# A minibinder against a plant autophagy-related protein

The target is an autophagy-related protein from the Pentapetalae, a large group of flowering plants. Its binding site spans helices, strands and loops, and mixes hydrophobic side chains with acidic and basic ones.

Target sequence: MGKSTAFKDTFTFEERCQESQDIIARYPDRLPVVVERYTKTDLPEMEKKKYLVPRDMSIGQFIHILSSRLHLSPGKALFIFVQNTLPQTSSLIESVYESFKDEDGFLYMCYSSEKTFGNMNGLSASC

Starting binder, 79 residues: SEEREAALAMIGEMPSEFYSEEEKQAILKRAKEEGAELMALVEEYRRKKEAGEMSEKERMGLLSRIDEAMLALLEKAQQ

Predicted structure:
């Protein structure tokens, strides 16, 4: 498994701010989300990291879509972390976005096969 | 052509999770008729991926442009 470059390391802060502003202005029913793999998970890397997610999609619906893109076997766990917390699956993407969006205007998420990512106080949410 | 048909197949697979089946079919129909930009982007992505010639920044940029081109075709279909 090769190393992948984080989205924030690939684009400057100014580039990310401009991109998120453009997305929101152009596509008002969608929100810019970056999804990255937790470095210590056994889950595969996804090719696509940046998603234009419908505002009214639930976290649970989003998890289902990501599981499909990762080709996970039935019963394989997939957890989505936002700033070291597990959002409720009933929460809408827009609610999570407003609560946790980065200063650059993107919502950053991390995926893992294990729940312990967000339960370890003081550990970095290194994606 | 075979390259064009492969690109259309890729379009049908890549964005499907965030588009309804109706939206996906509208994108595919319009891509065949007036989606030259979308087709060129998908063909470039496929070619560079197969050759192993993409940096991470190029890959993210091409996928982003493909996504936006698909949304633009949907907007035209709704007008």
């Amino acid at each position: 498994m090769g190393k992948s470059t984080a989205f924030k390391d690939t684009f400057t802060f100014e580039e990310r701010c401009q991109e998120s502003q453009d997305i929101i202005a152009r596509y008002p029913d969608r929100l810019p989300v970056v999804v990255e793999r937790y470095t210590k998970t056994d889950l595969p890397e996804m090719e696509k990291k940046k998603y234009l997610v419908p505002r009214d999609m639930s976290i649970g619906q989003f998890i289902h879509i990501l599981s499909s893109r990762l080709h996970l076997s039935p019963g394989k766990a997939l957890f989505i972390f936002v700033q070291n917390t597990l959002p409720q699956t009933s929460s809408l993407i827009e609610s999570v976005y407003e609560s946790f969006k980065d200063e650059d205007g993107f919502l950053y998420m991390c995926y893992s096969s294990e729940k312990t990512f967000g339960n370890m106080n003081g550990l970095s949410a290194s994606c | 052509s075979e390259e064009r048909e492969a690109a259309l197949a890729m379009i049908g697979e890549m964005p499907s999770e965030f588009y309804s089946e109706e939206e996906k079919q509208a994108i595919l129909k319009r891509a065949k008729e007036e989606g030259a930009e979308l087709m060129a982007l998908v063909e470039e992505y496929r070619r560079k991926k197969e050759a192993g010639e993409m940096s991470e920044k190029e890959r993210m940029g091409l996928l982003s442009r493909i996504d936006e081109a698909m949304l633009a075709l949907l907007e035209k279909a709704q007008q």

All structures and effects on binding described here were computed, and none was measured. Each round changed the template, meaning the best design so far, and was compared with it.

## The binder's helices 3 and 4

Round 1 made Lys49Arg + Leu71Val. Binder Lys49 had formed a salt bridge with target Glu47, and binder Leu71 had rested against target Tyr27 and Arg30. The predicted interaction suffered, and the template was kept. The variant could not be placed reliably. Valine may have been too short, but neither change was tested alone.

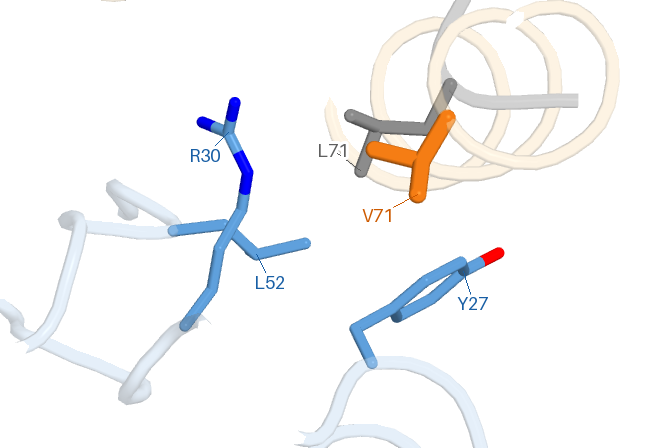
Leu71Val beside target Tyr27, Arg30 and Leu52, with the old side chain gray, the new one orange and target residues blue. Throughout, dashed lines are the polar contacts of just the one model drawn; the text follows the consensus of the predictions, so the two can differ.

Round 2 made Lys57Tyr, replacing a lysine that lay against target Thr10 and Phe11 and paired with target Glu15. Predicted binding was equivalent to that of the template, which stayed. The tyrosine kept the packing and hydrogen-bonded to Glu15, suggesting that a positive charge was not essential here.

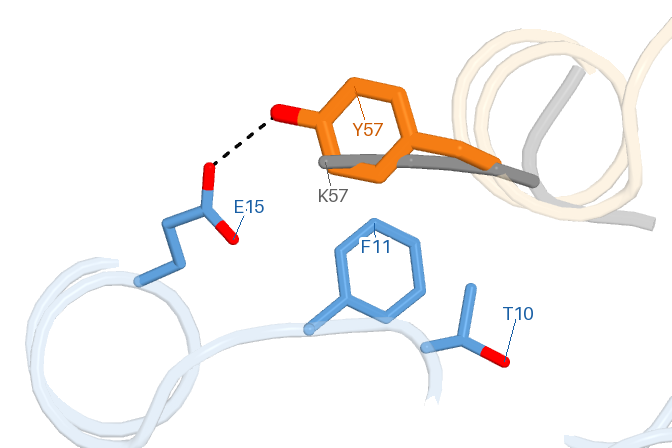
Lys57Tyr with target Thr10, Phe11 and Glu15.

Round 3 combined Lys57Arg + Glu68Lys + Glu75Asp. Binder Lys57 had the contacts just described. Binder Glu68 had touched target Tyr27 while sitting near the like-charged target Glu19, and binder Glu75 had paired with target Arg26. Predicted binding was enhanced, and the variant became the template. Arg57 kept the lysine's contacts and added a hydrogen bond to the backbone of target Thr10. Lys68 formed salt bridges with target Glu19 and Asp22, despite lying near target Lys50, while Asp75 made no lasting contact. Relief of repulsion at 68 may have helped, though the changes could not be separated.

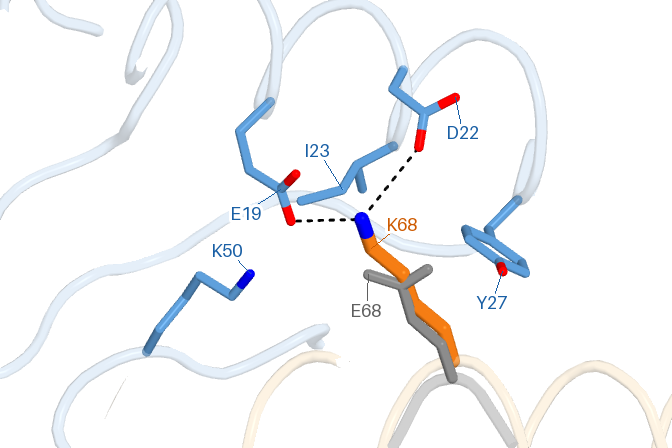
Glu68Lys among target Glu19, Asp22, Ile23, Tyr27 and Lys50.

Round 4 made Glu23Tyr + Leu63Ile + Leu74Val. Binder Glu23, in helix 2, had paired with target Arg30, which binder Leu74 only grazed. Binder Leu63 had leaned on target Lys48. The changes left a far weaker predicted binder and were dropped. No dependable pose emerged. Losing the salt bridge could have contributed, as could putting β-branched residues into a helix.

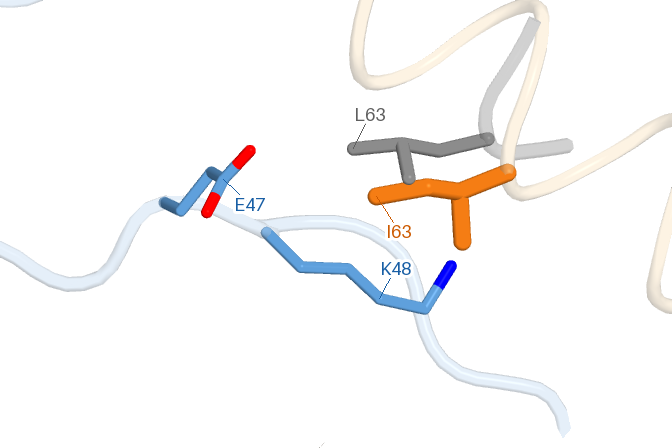
Leu63Ile near target Glu47 and Lys48, with the variant laid onto the earlier design's pose.

Round 5 made Met60Glu + Ala72Asp. Binder Met60 had nestled among target Phe7, Thr10, Phe11 and Lys49, whereas binder Ala72 had no regular partner. The modelled interaction benefited, and both changes entered the template. Glu60 still touched target Phe11 and Lys49 and now hydrogen-bonded to the backbone of target Lys49 and Lys50. Asp72 paired with target Arg26 and both packed against and hydrogen-bonded to target Tyr27. Each carboxylate had found polar partners, so either or both might explain the gain.

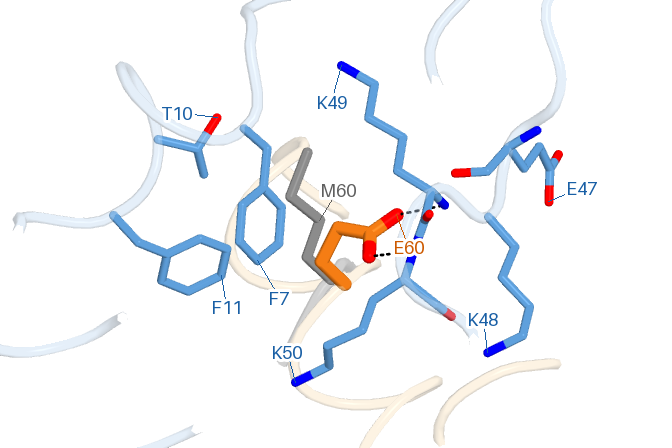
Met60Glu with target Phe7, Thr10, Phe11 and Glu47 through Lys50.

## Along helix 4 and behind the interface

Round 6 made Lys32Glu + Leu71Glu. Binder Lys32, in helix 2, had no steady hold on the target, while binder Leu71 had touched target Tyr27, Arg30 and Leu52. Against the template, predicted binding was weaker, so neither was kept. Glu32 made no stable contact either. Glu71 gained a salt bridge with target Arg30 but lost Leu52. These contacts did not reveal which change was responsible.

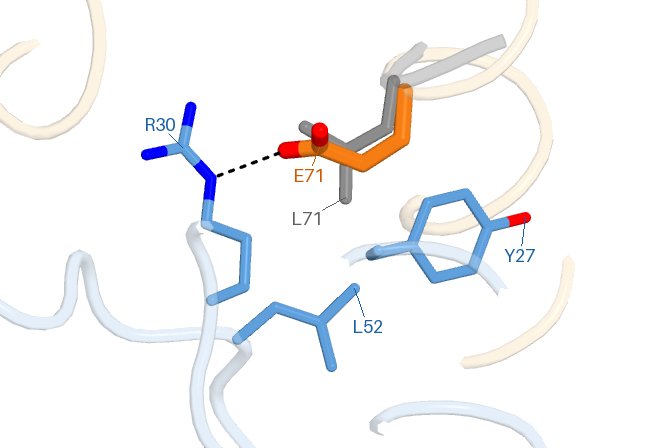
Leu71Glu with target Tyr27, Arg30 and Leu52.

Round 7 made Gly61Arg, at a binder position with no lasting target contact. It had no net effect on computed binding and was not adopted. The arginine reached target Phe11, but this extra touch apparently added little.

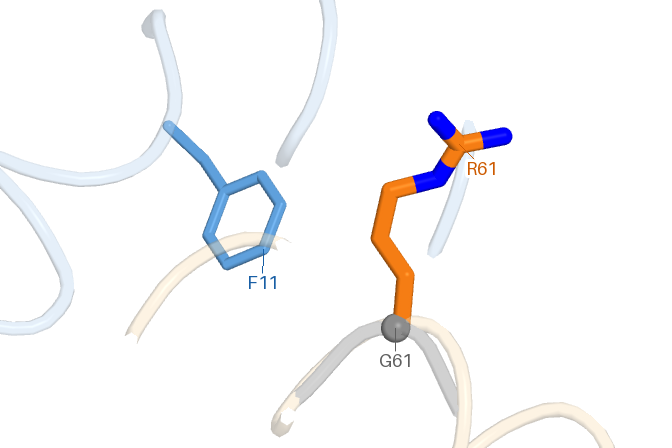
Gly61Arg beside target Phe11.

Round 8 made Glu56Leu + Asp67Phe. Binder Glu56 had touched target Ser4 and Thr5, hydrogen-bonded to the Thr5 backbone and paired with target Lys49. Binder Asp67 had paired with target Lys48 and touched target Leu52. The result was a much weaker predicted binder, which was discarded. Its pose was uncertain. Neither hydrophobic side chain could replace a salt bridge, which plausibly mattered on this lysine-rich loop.

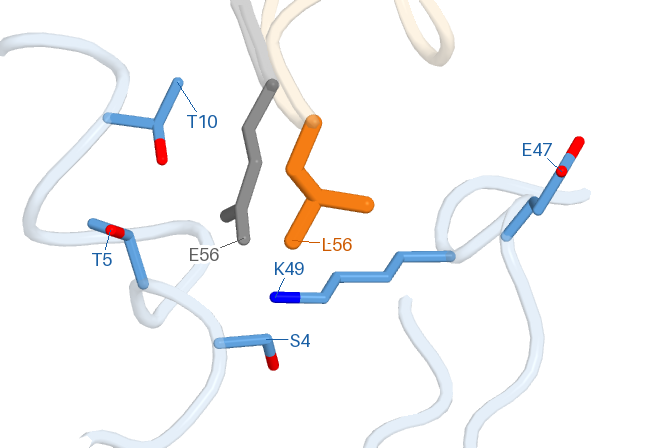
Glu56Leu near target Ser4, Thr5, Thr10, Glu47 and Lys49, with the variant laid onto the earlier design's pose.

Round 9 combined Val42Ala + Gly61Arg + Leu71Glu. Binder Val42, in helix 3, and Gly61 had lacked steady target partners, and Leu71 had the same neighbors as in round 6. The predicted interaction was essentially unaffected, and the template stood. Ala42 made no lasting contact, Arg61 met target Phe11, and Glu71 again traded target Leu52 for a salt bridge with target Arg30. Glutamate at 71 was thus tolerated in this company, so the loss in round 6 could not be pinned on it alone.

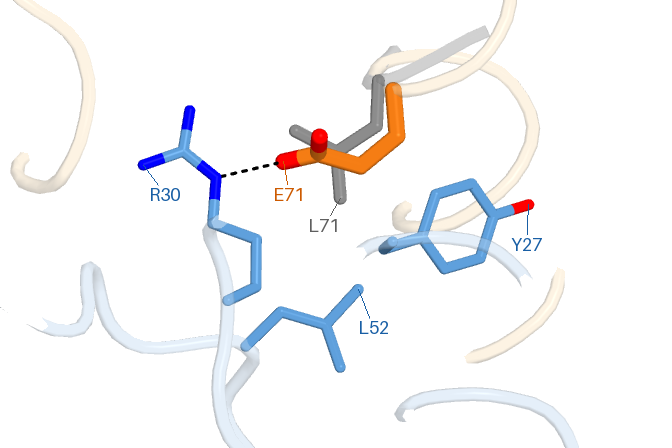
Leu71Glu, from the round 9 variant, with target Tyr27, Arg30 and Leu52.

## Helices 1, 3 and 4

Round 10 made Lys49Tyr, at the binder lysine that paired with target Glu47. Variant and template were equivalent in predicted binding, and the lysine stayed. The tyrosine only brushed Glu47, implying that the salt bridge contributed little.

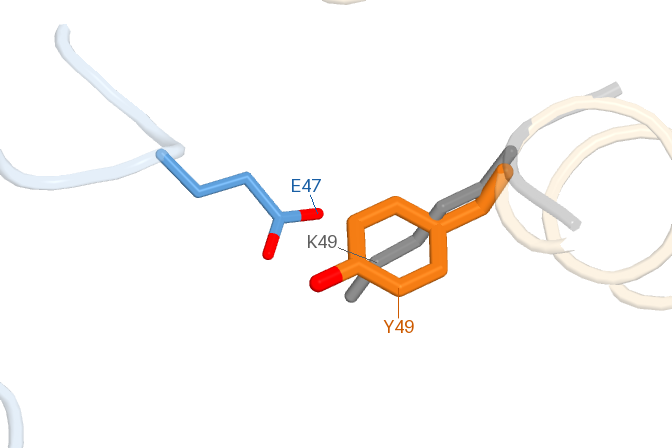
Lys49Tyr beside target Glu47.

Round 11 made Pro15Ala in helix 1, where the proline had no consistent contact with the target. A large enhancement of predicted binding followed, and the variant became the template. The alanine had no steady partner either. Elsewhere, binder Glu60 gained contact with target Lys48, binder Leu71 lost target Leu52, and binder Lys68 lost a backbone hydrogen bond to target Tyr27. These small shifts did not explain the gain. Proline lacks the backbone NH that helices use, so alanine may have steadied the segment leading to binder Glu17 and Phe18.

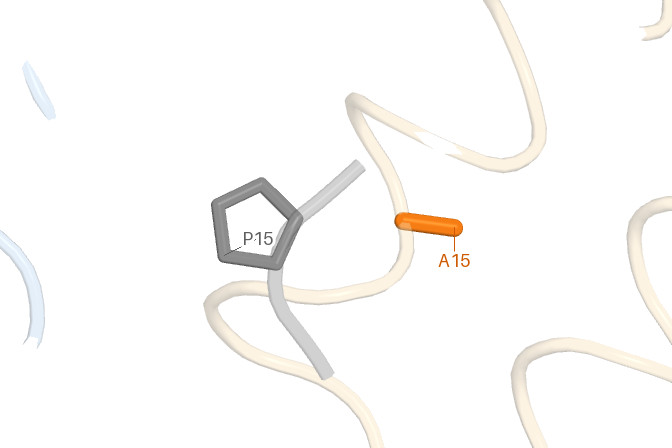
Pro15Ala, with the old binder laid onto the new pose and no target residue close enough to be drawn.

Round 12 made Lys68Ile. The lysine had paired with target Glu19 and Asp22 and touched target Tyr27, but also sat near the positive target Arg26. The change left an equally good predicted binder and was not carried forward. Isoleucine retained only the Tyr27 packing. The lysine's attractions and repulsion may have roughly cancelled, so its salt bridges were perhaps worth less than they appeared.

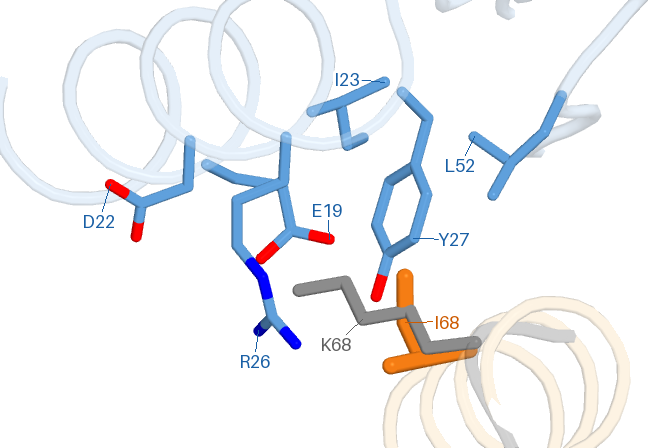
Lys68Ile among target Glu19, Asp22, Ile23, Arg26, Tyr27 and Leu52.

## The loop after helix 1 and the charged flanks

Round 13 made Phe18Lys + Tyr19Asn. Binder Phe18 had sat in a hydrophobic pocket formed by target Tyr51, Pro54, Met57, Phe62 and Ile65, with a backbone hydrogen bond to target Arg30. Binder Tyr19 had lain against that arginine. The modelled interaction suffered, and the template was retained. Lys18 lost the pocket contacts and lay near the like-charged Arg30, while Asn19 touched target Met57 and Ile65. A small polar residue was probably a poor substitute for the ring.

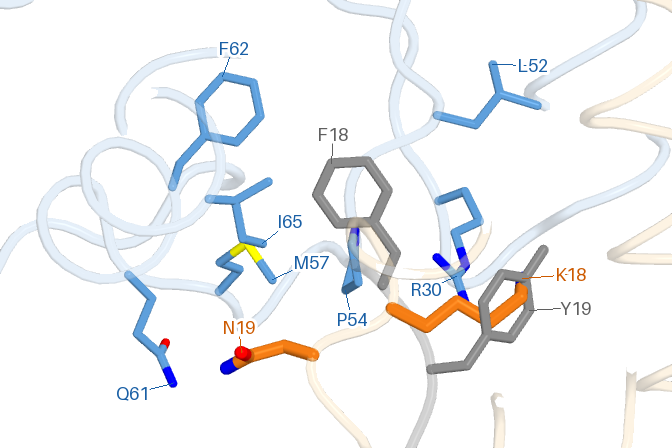
Phe18Lys + Tyr19Asn with target Arg30, Leu52, Pro54, Met57, Gln61, Phe62 and Ile65.

Round 14 made Phe18Ile + Lys68Glu, changing the binder's pocket residue and the lysine paired with target Glu19 and Asp22. Predicted binding was far weaker than the template's, and both were rejected. Ile18 reached only target Tyr51 and Phe62. Glu68 paired with target Arg26 but brought back the repulsion with target Glu19. An underfilled pocket and the charge reversal could both have contributed.

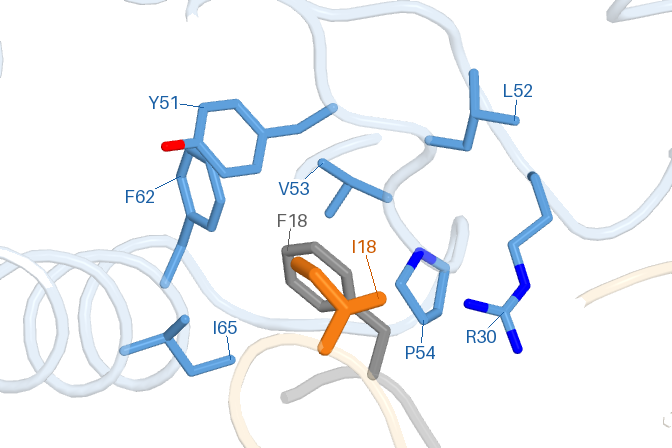
Phe18Ile with target Arg30, Tyr51 through Pro54, Phe62 and Ile65.

Round 15 combined Phe18Leu + Glu56Gln + Lys68Pro. Binder Phe18 and Lys68 had the contacts already described, and binder Glu56 had touched target Ser4 and hydrogen-bonded to target Thr5. Computed binding was severely impaired, and the template stayed. No trustworthy pose was obtained. Proline might have distorted helix 4, and leucine might have filled the pocket less well, but the effects were not isolated.

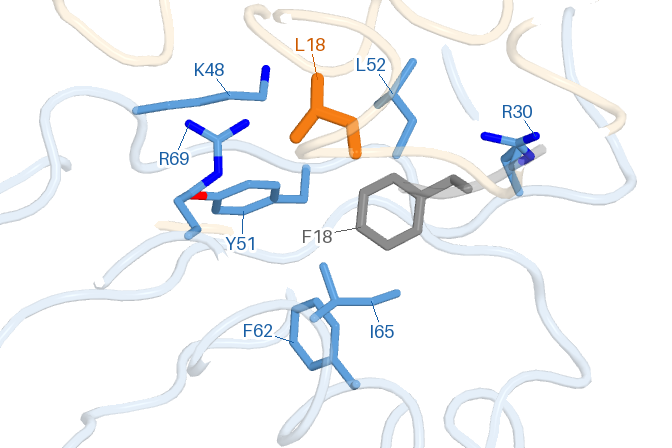
Phe18Leu near target Arg30, Tyr51, Leu52, Phe62 and Ile65, with the variant laid onto the earlier design's pose.

Round 16 made Glu17Lys, replacing a glutamate that rested on target Ile65 and paired with target Arg69. This left a weaker predicted binder and was set aside. Lys17 hydrogen-bonded to target Ser68 and touched Arg69, but the salt bridge was gone, as was binder Phe18's backbone hydrogen bond to target Arg30. The acid had probably complemented the pocket's basic rim and helped seat its neighbor.

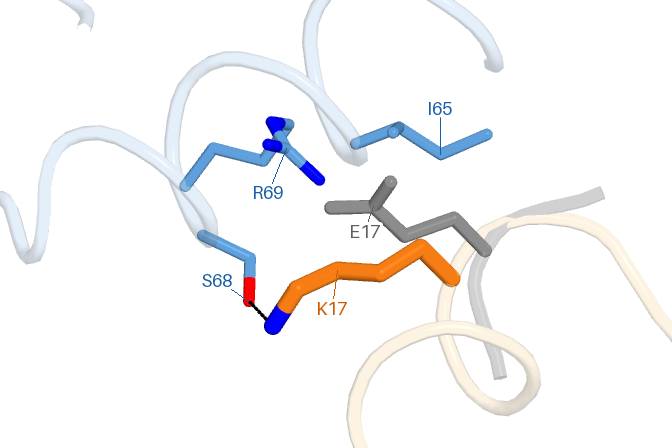
Glu17Lys with target Ile65, Ser68 and Arg69.

Round 17 made Lys49Asn, again at the binder lysine paired with target Glu47. The predicted interaction was unaffected, and the template was kept. Asparagine scarcely reached Glu47, and binder Tyr45 lost its hydrogen bond to that residue. As in round 10, this edge seemed to matter little.

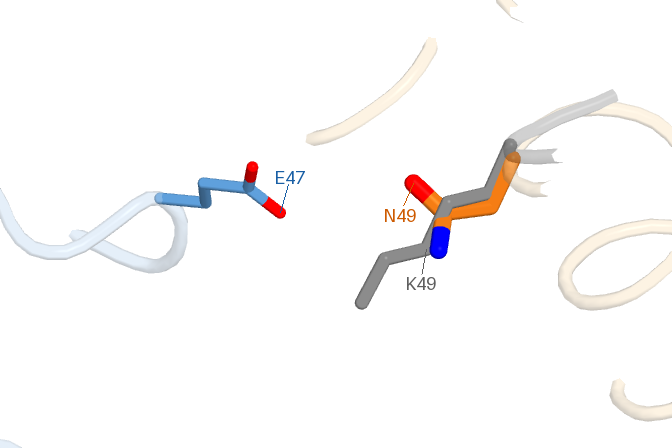
Lys49Asn beside target Glu47.

## What the target wants from a binder

The best design came from round 11 and carried Pro15Ala + Lys57Arg + Met60Glu + Glu68Lys + Ala72Asp + Glu75Asp. Its interface was modelled confidently, and its predicted binding was far better than the starting binder's.

Final binder: SEEREAALAMIGEMASEFYSEEEKQAILKRAKEEGAELMALVEEYRRKKEAGEMSEREREGLLSRIDKAMLDLLDKAQQ

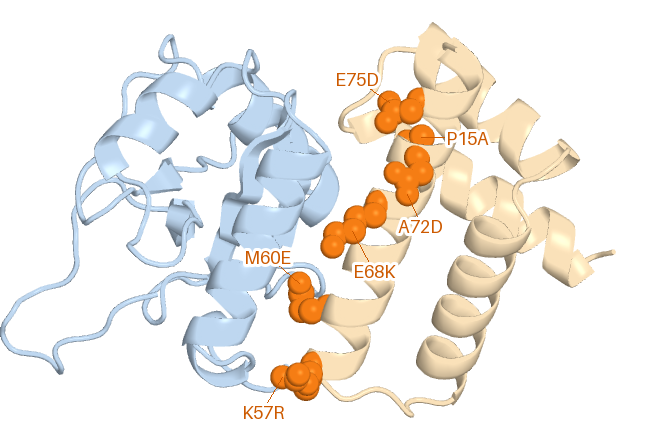
The whole final complex, with the target pale blue, the binder pale orange and side chains that differ from the start shown as orange spheres.

The predictions favored phenylalanine at binder position 18, filling the pocket around target Tyr51, Phe62 and Ile65, although every replacement came with other changes. Single changes supported glutamate over lysine at 17, facing target Arg69, and alanine over proline at 15.

Along binder helix 4, the favored design placed acids at 56, 60, 67 and 72, against target Thr5, the Lys49–Lys50 backbone, Lys48 and Arg26 respectively. Binder Ser64 hydrogen-bonded to target Glu19 and Lys50, and leucines at 63 and 71 supplied packing. Lysine and isoleucine served equally at binder position 68, against target Tyr27, and positions 49, 57 and 61 also tolerated substitution.

The predictions argued against a positive charge at binder position 17 and against proline at 15. On the less certain evidence of combined changes, they also disfavored losing the ring at 18, putting hydrophobic residues at both 56 and 67, placing glutamate or proline at 68, and swapping helix 4's leucines for β-branched residues.